# An antibody Fv against plasmid maintenance system killer

The starting design is an antibody Fv that sits on plasmid maintenance system killer, a protein from Gammaproteobacteria, mainly through its heavy-chain loops. All structures and binding effects here are computed, so experiments might show something different.

Target: MIPSTIERQLARKLDMLAAAEKECDLHNPTGNYYKRLSGTFQGWSSMRVNIQWRLMFRWRNDAADLIYLDPHQDT

Starting design: VH: EVQLQESGPGLVKPGGSLSLSCAASGFTFRYANFSWVRQTPERGLEWVAYINLVKNRKYAPSTVKGRFTVSRDNAKNTLYLQMNSLTSEDTAVYYCAARSPLFGVWFPYWGQGTLVTVSS VL: DIQMTQSPASLSASVGDRVTITCRASENDKLLLAWYQQKPGKSPKLLVYNADKLEEGVPSRFSGSGSGTDFSLTISSLQPEDFATYYCQHRSFSSITFGSGTKLEIK

Modelled complex:
């Protein structure tokens, strides 16, 4: 279930993923904290929703796919 | 509560066409990915169409490519499958399945299935 | 398209047995394998996602393992309600592939 406290911000982030034309678009705004992951998640990307949640996805053919919501790892 | 409901069963002659629909509720439809999956006892589960939330990109396996077209109507919360040039090998139970970004990359939500029969 | 080789095609076992079902993918597209259970007349039910994560509400006797191209589903102590058909599913960006299924029957 979607935590009700993040629904508006999640919708904003999903709209950003849907509108992006190039991977570099995802770095703006900087609050996205967009990054490509390494190690076990090589080939995956992440984008921040809030302090507790991130979107995980794969970027291919100028689009995000395989999108899911994941709790942040410690950093 | 998430619900997916396929249109009622269909009977069509070889060479014919049929459109299936899947009504969805209980989640934000426009941000979901959808799949149509068919099943026979002989072949088990077979994916036949996929439409993602991003740019409505559509994918289909080679077995049905060019014959089956998935589409979505976000205003009606409805997923469609247009099936053309049908043969007896297309006889199966057809499921709609949904993936929300919140539930990983897998299909936790399935309809109950609808039988499509292609026979003379 | 990615090919999935699922084995065995059928398996007879007794309540209390430990059973293992395997899937092999034709390509290494890691982290994108799931297991579904399906009982006759019912829709598939997601059991395991991302190779080894249990879906909410799934009993702990189920476990998934594997990486790369080789994956397995294990039921540690078979219960009467576990007799069903099991499917693995592999996914890439544009492709979804199910294994051929394993029918698990009462011995």
């Amino acid at each position: 279930m979607i935590p009700s406290t993040i629904e508006r911000q999640l919708a904003r982030k999903l709209d950003m993923l849907a509108a992006a034309e190039k991977e570099c678009d995802l770095h703006n705004p900087t609050g996205n904290y967009y990054k490509r992951l390494s190690g076990t998640f090589q080939g995956w990307s992440s984008m921040r929703v809030n302090i507790q949640w991130r979107l995980m996805f794969r970027w291919r053919n100028d689009a995000a796919d395989l999108i899911y919501l994941d709790p942040h790892q410690d950093t | 509560e998430v619900q997916l409901q396929e249109s009622g069963p269909g009977l069509v002659k070889p060479g014919g066409s049929l459109s299936l629909s899947c009504a969805a509720s209980g989640f934000t439809f426009r941000y979901a990915n959808f799949s149509w999956v068919r099943q026979t006892p002989e072949r088990g589960l077979e994916w036949v169409a996929y439409i993602n939330l991003v740019k409505n990109r559509k994918y289909a396996p080679s077995t049905v490519k060019g014959r089956f077209t998935v589409s979505r109507d976000n205003a009606k919360n409805t997923l469609y499958l247009q099936m053309n040039s049908l043969t007896s090998e297309d006889t199966a139970v057809y499921y709609c399945a949904a993936r929300s970004p919140l539930f990983g990359v897998w299909f936790p939500y399935w309809g109950q299935g609808t039988l499509v029969t292609v026979s003379s | 398209d990615i090919q999935m080789t699922q084995s065995p095609a059928s398996l007879s076992a007794s309540v209390g047995d430990r059973v293992t079902i395997t899937c092999r993918a034709s390509e290494n597209d890691k982290l994108l394998l799931a297991w579904y259970q399906q009982k006759p007349g019912k829709s598939p039910k997601l059991l395991v996602y991302n190779a080894d994560k249990l879906e909410e509400g799934v009993p702990s006797r189920f476990s998934g393992s594997g990486s790369g191209t080789d994956f397995s589903l294990t039921i540690s102590s078979l219960q009467p309600e576990d007799f069903a058909t099991y499917y693995c599913q592999h996914r890439s960006f544009s492709s979804i592939t199910f294994g051929s299924g394993t029918k698990l029957e009462i011995k």

Numbering runs sequentially along each chain, not by an antibody scheme. CDR-H1 meets the target helix bearing Leu14 and Asp15, while CDR-H2 spans the end of that helix and the stretch from Asn61 to Ile67. CDR-H3 lies along target Leu66 to Leu69, and CDR-L3 reaches Arg58, Arg60 and Leu66. Each step mutates the best design so far, the incumbent.

## CDR-H2 and neighboring loops

Step 1 is heavy-chain R57L. The arginine rests on target Asn61 and hydrogen-bonds to its backbone. The bottom line is that predicted binding is about the same, and the incumbent stays. Leucine finds no lasting partner and the pose shifts. New contacts, including heavy-chain Asn52 with the target Ala64 backbone, may offset lost hydrogen bonds.

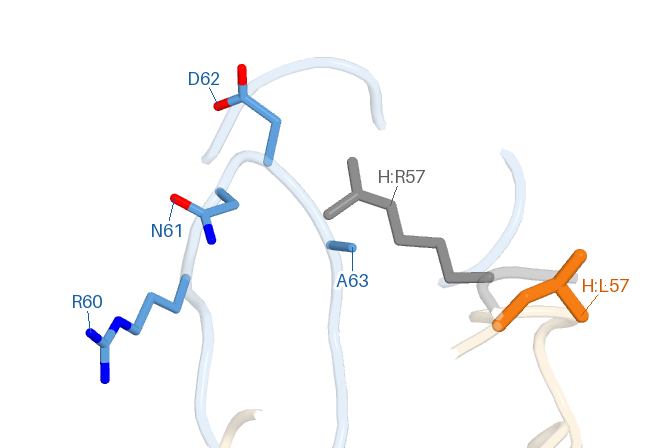
Heavy-chain R57L, with the old side chain gray, the new one orange, and target Arg60 to Ala63 blue. Only one of the repeated predictions is pictured each time, with dashes for its possible hydrogen bonds; the description keeps to bonds found in a majority of the models.

Step 2 is light-chain L31I, where leucine grazes target Trp44. The variant roughly matches the incumbent in predicted binding and is set aside. Isoleucine settles against target Phe41 and Trp44, apparently to little benefit.

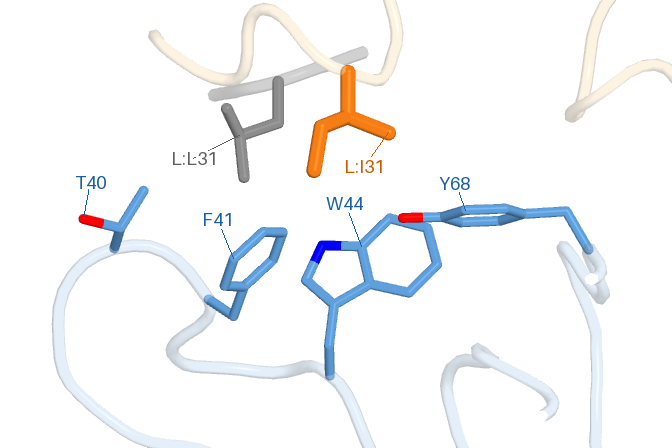
Light-chain L31I with target Thr40, Phe41, Trp44 and Tyr68.

Step 3 is heavy-chain L53F, where leucine lies against target Ile67. Were the binder to take it on, a large improvement in binding would be expected, and it is carried forward. Phenylalanine reaches target Ala18 as well as Ile67, so the broader ring probably covers this hydrophobic patch more fully.

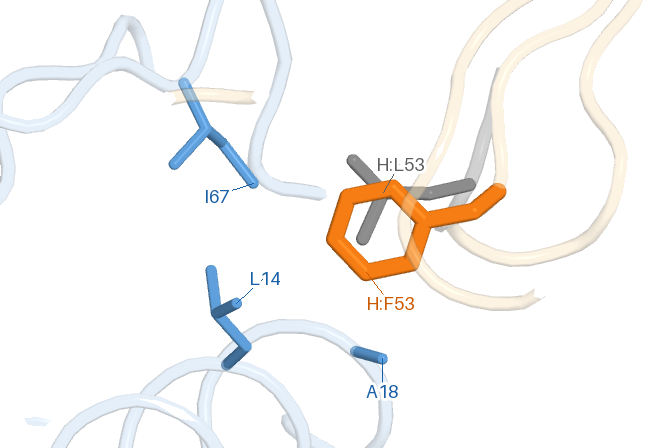
Heavy-chain L53F with target Leu14, Ala18 and Ile67.

Step 4, heavy-chain S100Q, replaces a CDR-H3 serine with no persistent target contact. It is a large predicted loss for binding and is dropped. The variant cannot be placed reliably, so contacts offer no explanation. The longer side chain may disturb the loop's shape.

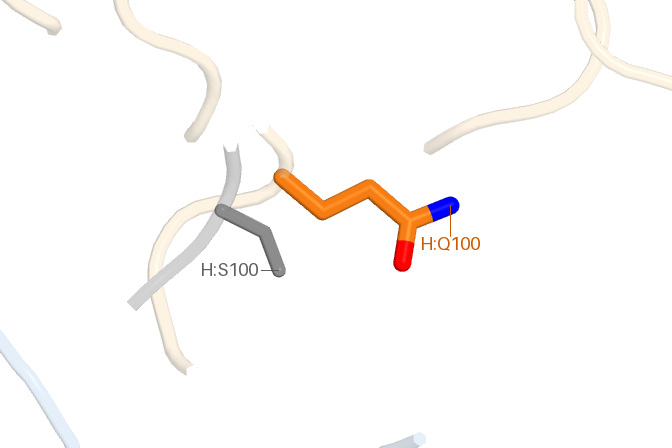
Heavy-chain S100Q, with no target residue near enough to draw.

Step 5 is heavy-chain V54P, where valine touches target Ala18. The prediction flags an affinity gain, and this becomes the incumbent. Proline keeps that contact, while heavy-chain Lys55 gains packing on target Ala63 and loses its bond to Ala20. Proline's restricted backbone may steady the loop.

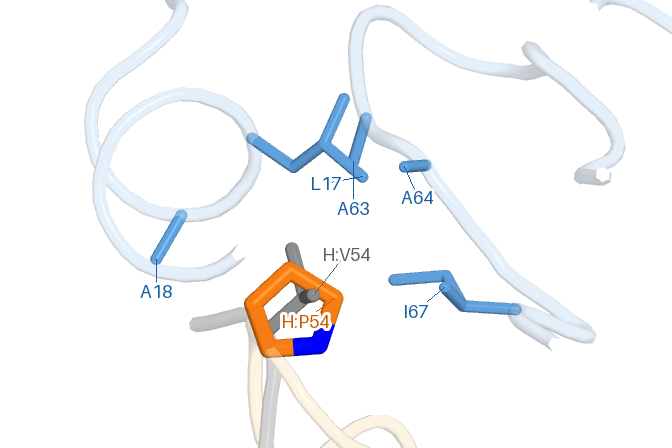
Heavy-chain V54P with target Ala18, Ala63, Ala64 and Ile67.

Step 6 is heavy-chain F53R. The ring now nestles among target Leu14, Ala18 and Ile67. Should the binder carry arginine, its modelled affinity falls sharply, so phenylalanine stays. No dependable pose emerges, plausibly because burying a charge on this nonpolar patch is costly.

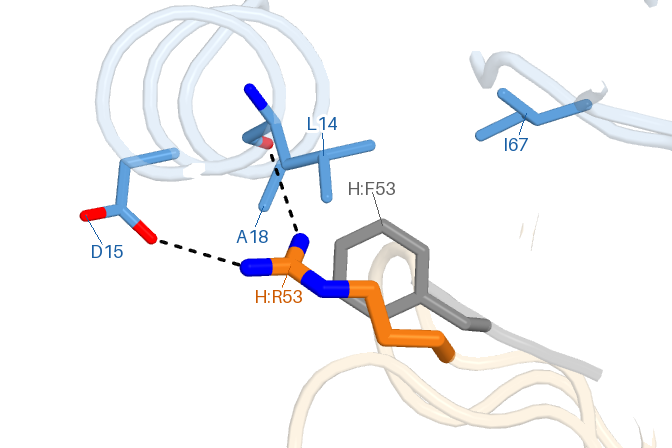
Heavy-chain F53R with target Leu14, Asp15, Ala18 and Ile67.

Step 7 revisits heavy-chain R57L. Arginine now bonds to the backbone of target Arg60 and Asn61 and leans on the latter. The bottom line is poorer predicted binding, so arginine remains. Leucine again makes no stable contact, and heavy-chain Pro101 leaves target Leu14. Unlike in step 1, nothing new compensates, which may explain why the same mutation fares differently.

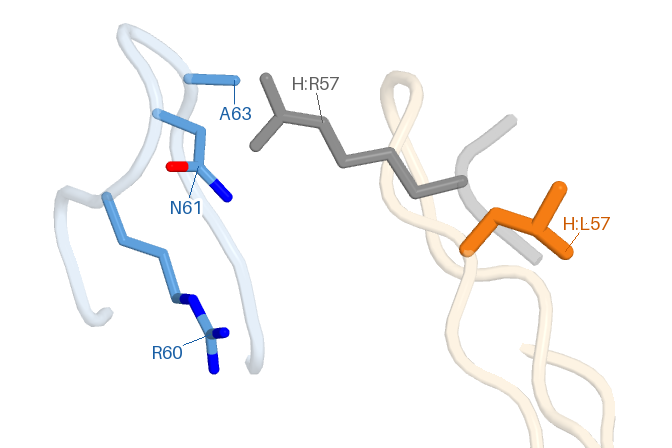
Heavy-chain R57L with target Arg60, Asn61 and Ala63.

## Around the target helix and CDR-L3

Step 8, heavy-chain R30K, alters a salt bridge to target Asp15. In computed binding it stands about level with the incumbent, which is retained. Lysine only brushes Asp15, suggesting that a close salt bridge is dispensable, at least while the positive charge remains.

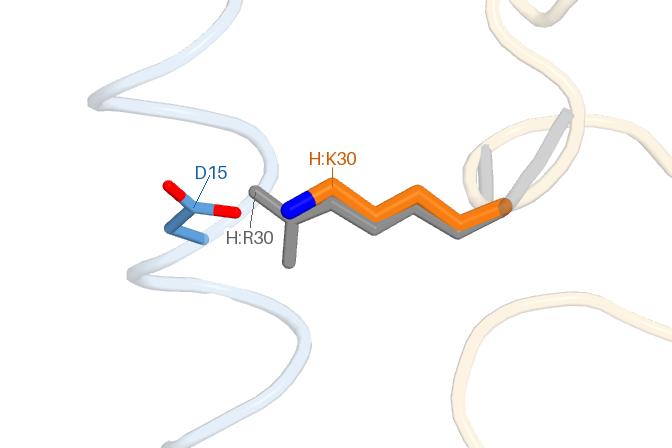
Heavy-chain R30K with target Asp15.

Step 9 is heavy-chain L102T, where leucine contacts target Ile2 and Leu10. Were the binder to adopt it, little change in binding would be expected, and leucine stays. The smaller threonine keeps only Ile2, so the Leu10 contact seems to add little.

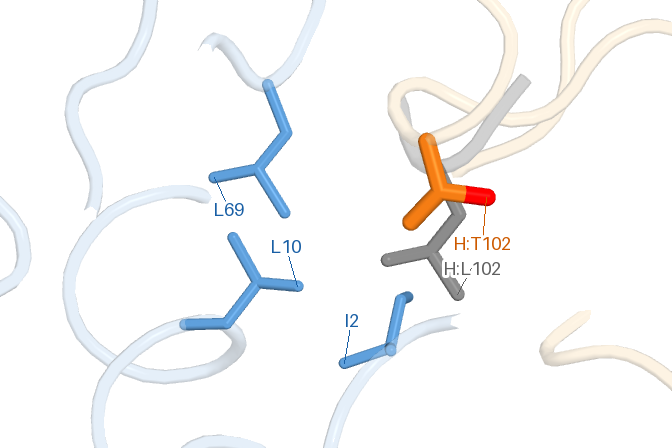
Heavy-chain L102T with target Ile2, Leu10 and Leu69.

Step 10 is light-chain S92Y, where serine skims target Leu66. It is a predicted loss for binding and is discarded. Tyrosine scarcely reaches target Arg60, although light-chain Ser94 gains a hydrogen bond to target Asp65. These contacts do not explain the loss.

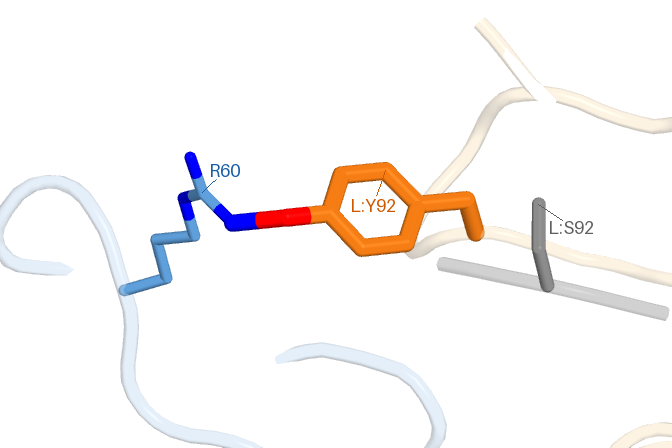
Light-chain S92Y with target Arg60.

Step 11 is heavy-chain Y31I. Tyrosine covers target Ala11, Leu14 and Asp15, hydrogen-bonding to Asp15 and the Ala11 backbone. The prediction flags a large affinity loss, and the incumbent stands. Isoleucine retains only Leu14, probably because it lacks both the ring that spans the helix surface and the hydroxyl for polar contacts.

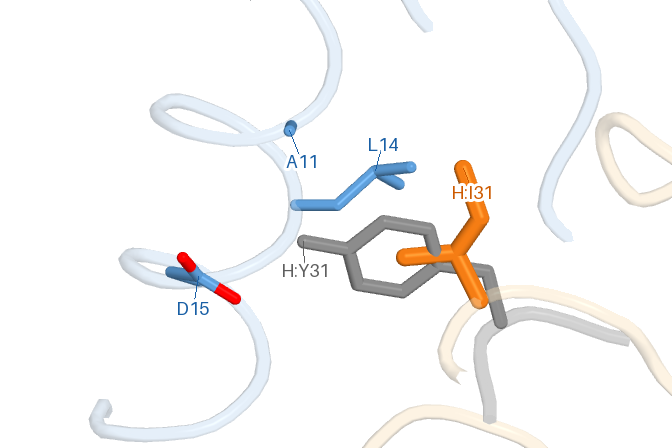
Heavy-chain Y31I with target Ala11, Leu14 and Asp15.

Step 12 is heavy-chain K55S. Lysine bonds to the target Ala18 backbone and lies across Ala63. Should the binder carry serine, its expected affinity drops steeply, so lysine is kept. Serine holds no contact, and heavy-chain Asn52, Phe53 and Arg57 also lose interactions. Lysine's long reach to the helix end may anchor much of CDR-H2.

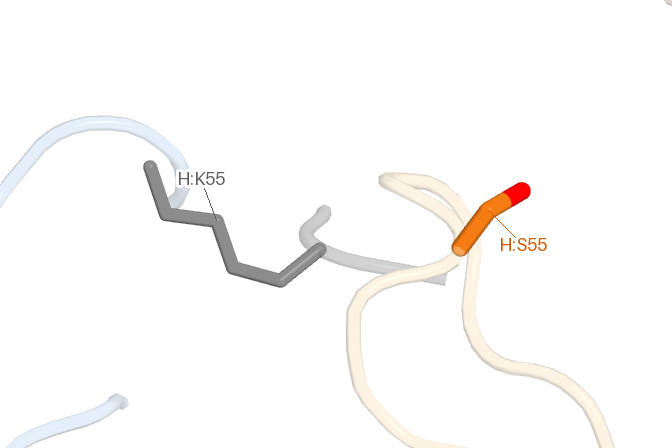
Heavy-chain K55S, with the old binder laid onto the new pose and no target residue near enough to draw.

## Along target Asp65 to Leu69

Step 13 is heavy-chain G104H, where glycine just reaches target Tyr68. The bottom line is improved predicted binding, and histidine enters the incumbent. It too only grazes Tyr68, but heavy-chain Phe103 gains packing on target Trp53 and a backbone hydrogen bond with Leu69. The benefit therefore looks indirect, arising from how the loop sits.

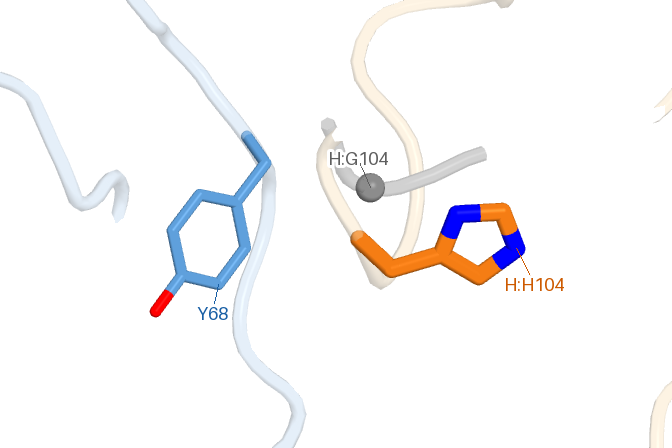
Heavy-chain G104H with target Tyr68.

Step 14, heavy-chain F53L, exchanges the ring on target Leu14, Ala18 and Ile67 for the starting residue. It falls far short of the incumbent in modelled binding and is dropped. Leucine manages only a glancing touch on Ile67, supporting the idea that this patch needs size as well as hydrophobicity.

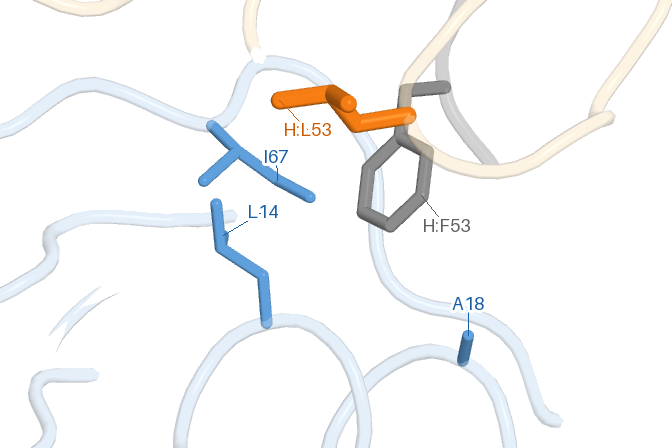
Heavy-chain F53L with target Leu14, Ala18 and Ile67.

Step 15 is heavy-chain R99M, where arginine hydrogen-bonds to the target Ile67 backbone. Were the binder to take methionine, predicted binding would hardly change, so arginine stays. The bond disappears, but heavy-chain Pro101 comes to rest on target Ile67, perhaps compensating.

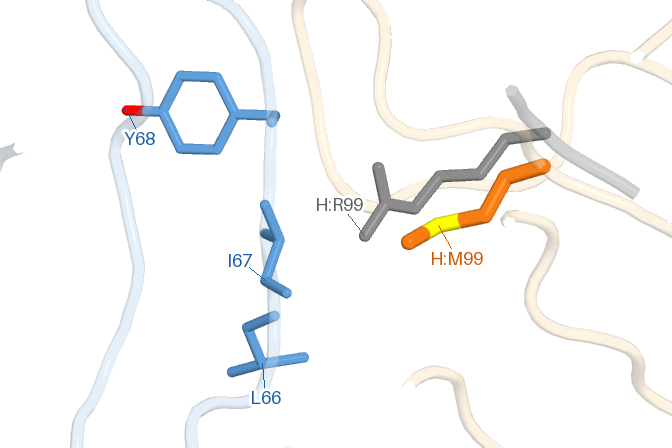
Heavy-chain R99M with target Leu66, Ile67 and Tyr68.

Step 16 is heavy-chain P101R. Proline sits on target Leu14 and pairs backbone to backbone with Leu69. The mutation is a large computed loss for binding and is discarded. Arginine finds no steady partner, and heavy-chain Leu102 replaces Phe103 in bonding to target Leu69. Proline likely holds the loop in register with that strand.

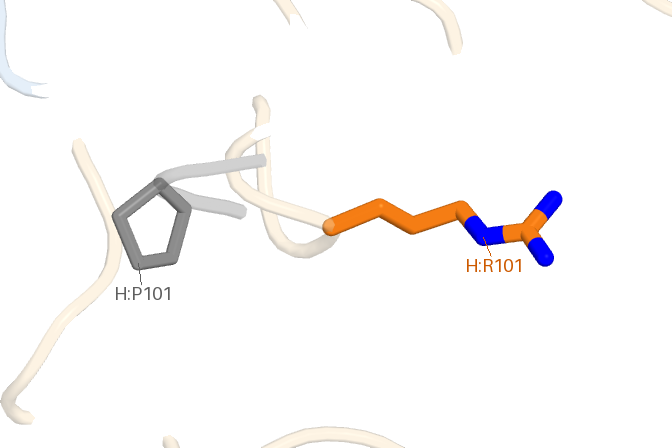
Heavy-chain P101R, with the old binder laid onto the new pose and no target residue near enough to draw.

Step 17 is heavy-chain N33D, where asparagine lightly touches target Ile67. The prediction flags an affinity gain, and the mutation is kept. Aspartate lies near target Asp65, a like-charge pairing that should repel and does not explain the result. The gain may come from CDR-H2, where Pro54 picks up target Ala64 and Ile67, and heavy-chain Lys55 regains the target Ala20 backbone.

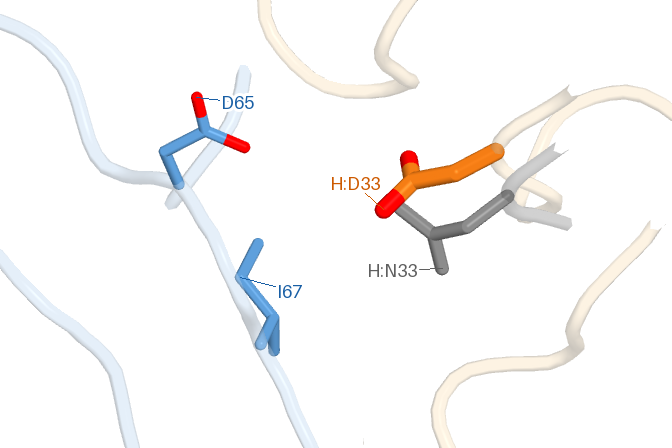
Heavy-chain N33D with target Asp65 and Ile67.

## The interface as a whole

The best design carries heavy-chain N33D+L53F+V54P+G104H. It is predicted to bind far better than the start, with a confidently modelled interface.

Final design: VH: EVQLQESGPGLVKPGGSLSLSCAASGFTFRYADFSWVRQTPERGLEWVAYINFPKNRKYAPSTVKGRFTVSRDNAKNTLYLQMNSLTSEDTAVYYCAARSPLFHVWFPYWGQGTLVTVSS VL: DIQMTQSPASLSASVGDRVTITCRASENDKLLLAWYQQKPGKSPKLLVYNADKLEEGVPSRFSGSGSGTDFSLTISSLQPEDFATYYCQHRSFSSITFGSGTKLEIK

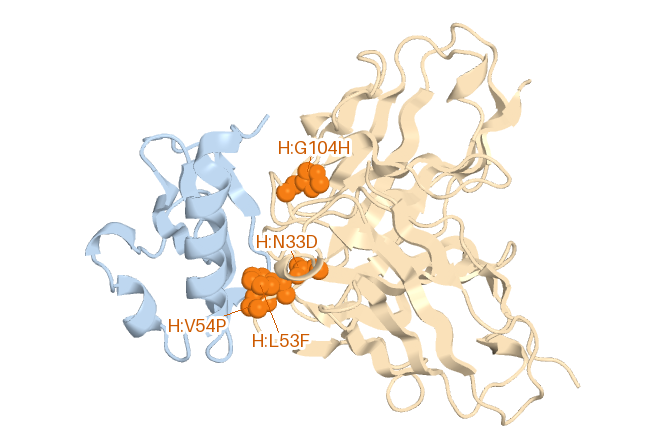
The final complex, with the target pale blue, the binder pale orange, and side chains that differ from the start as orange spheres.

The predictions favor aromatic rings against the target helix: heavy-chain Tyr31 for packing and hydrogen bonds around target Asp15, and heavy-chain Phe53 over target Leu14, Ala18 and Ile67. They favor long hydrogen-bond donors, heavy-chain Lys55 and Arg57, for reaching the target backbone. They also prefer proline at heavy-chain 54 and 101, histidine at 104 and aspartate at 33, probably in part for their effects on loop placement.

Heavy-chain 30, 99 and 102 and light-chain 31 tolerate the replacements tried. The predictions disfavor arginine or leucine at heavy-chain 53, smaller side chains at 31, 55 and, once Phe53 and Pro54 are present, 57, and added bulk at heavy-chain 100 and 101 or light-chain 92.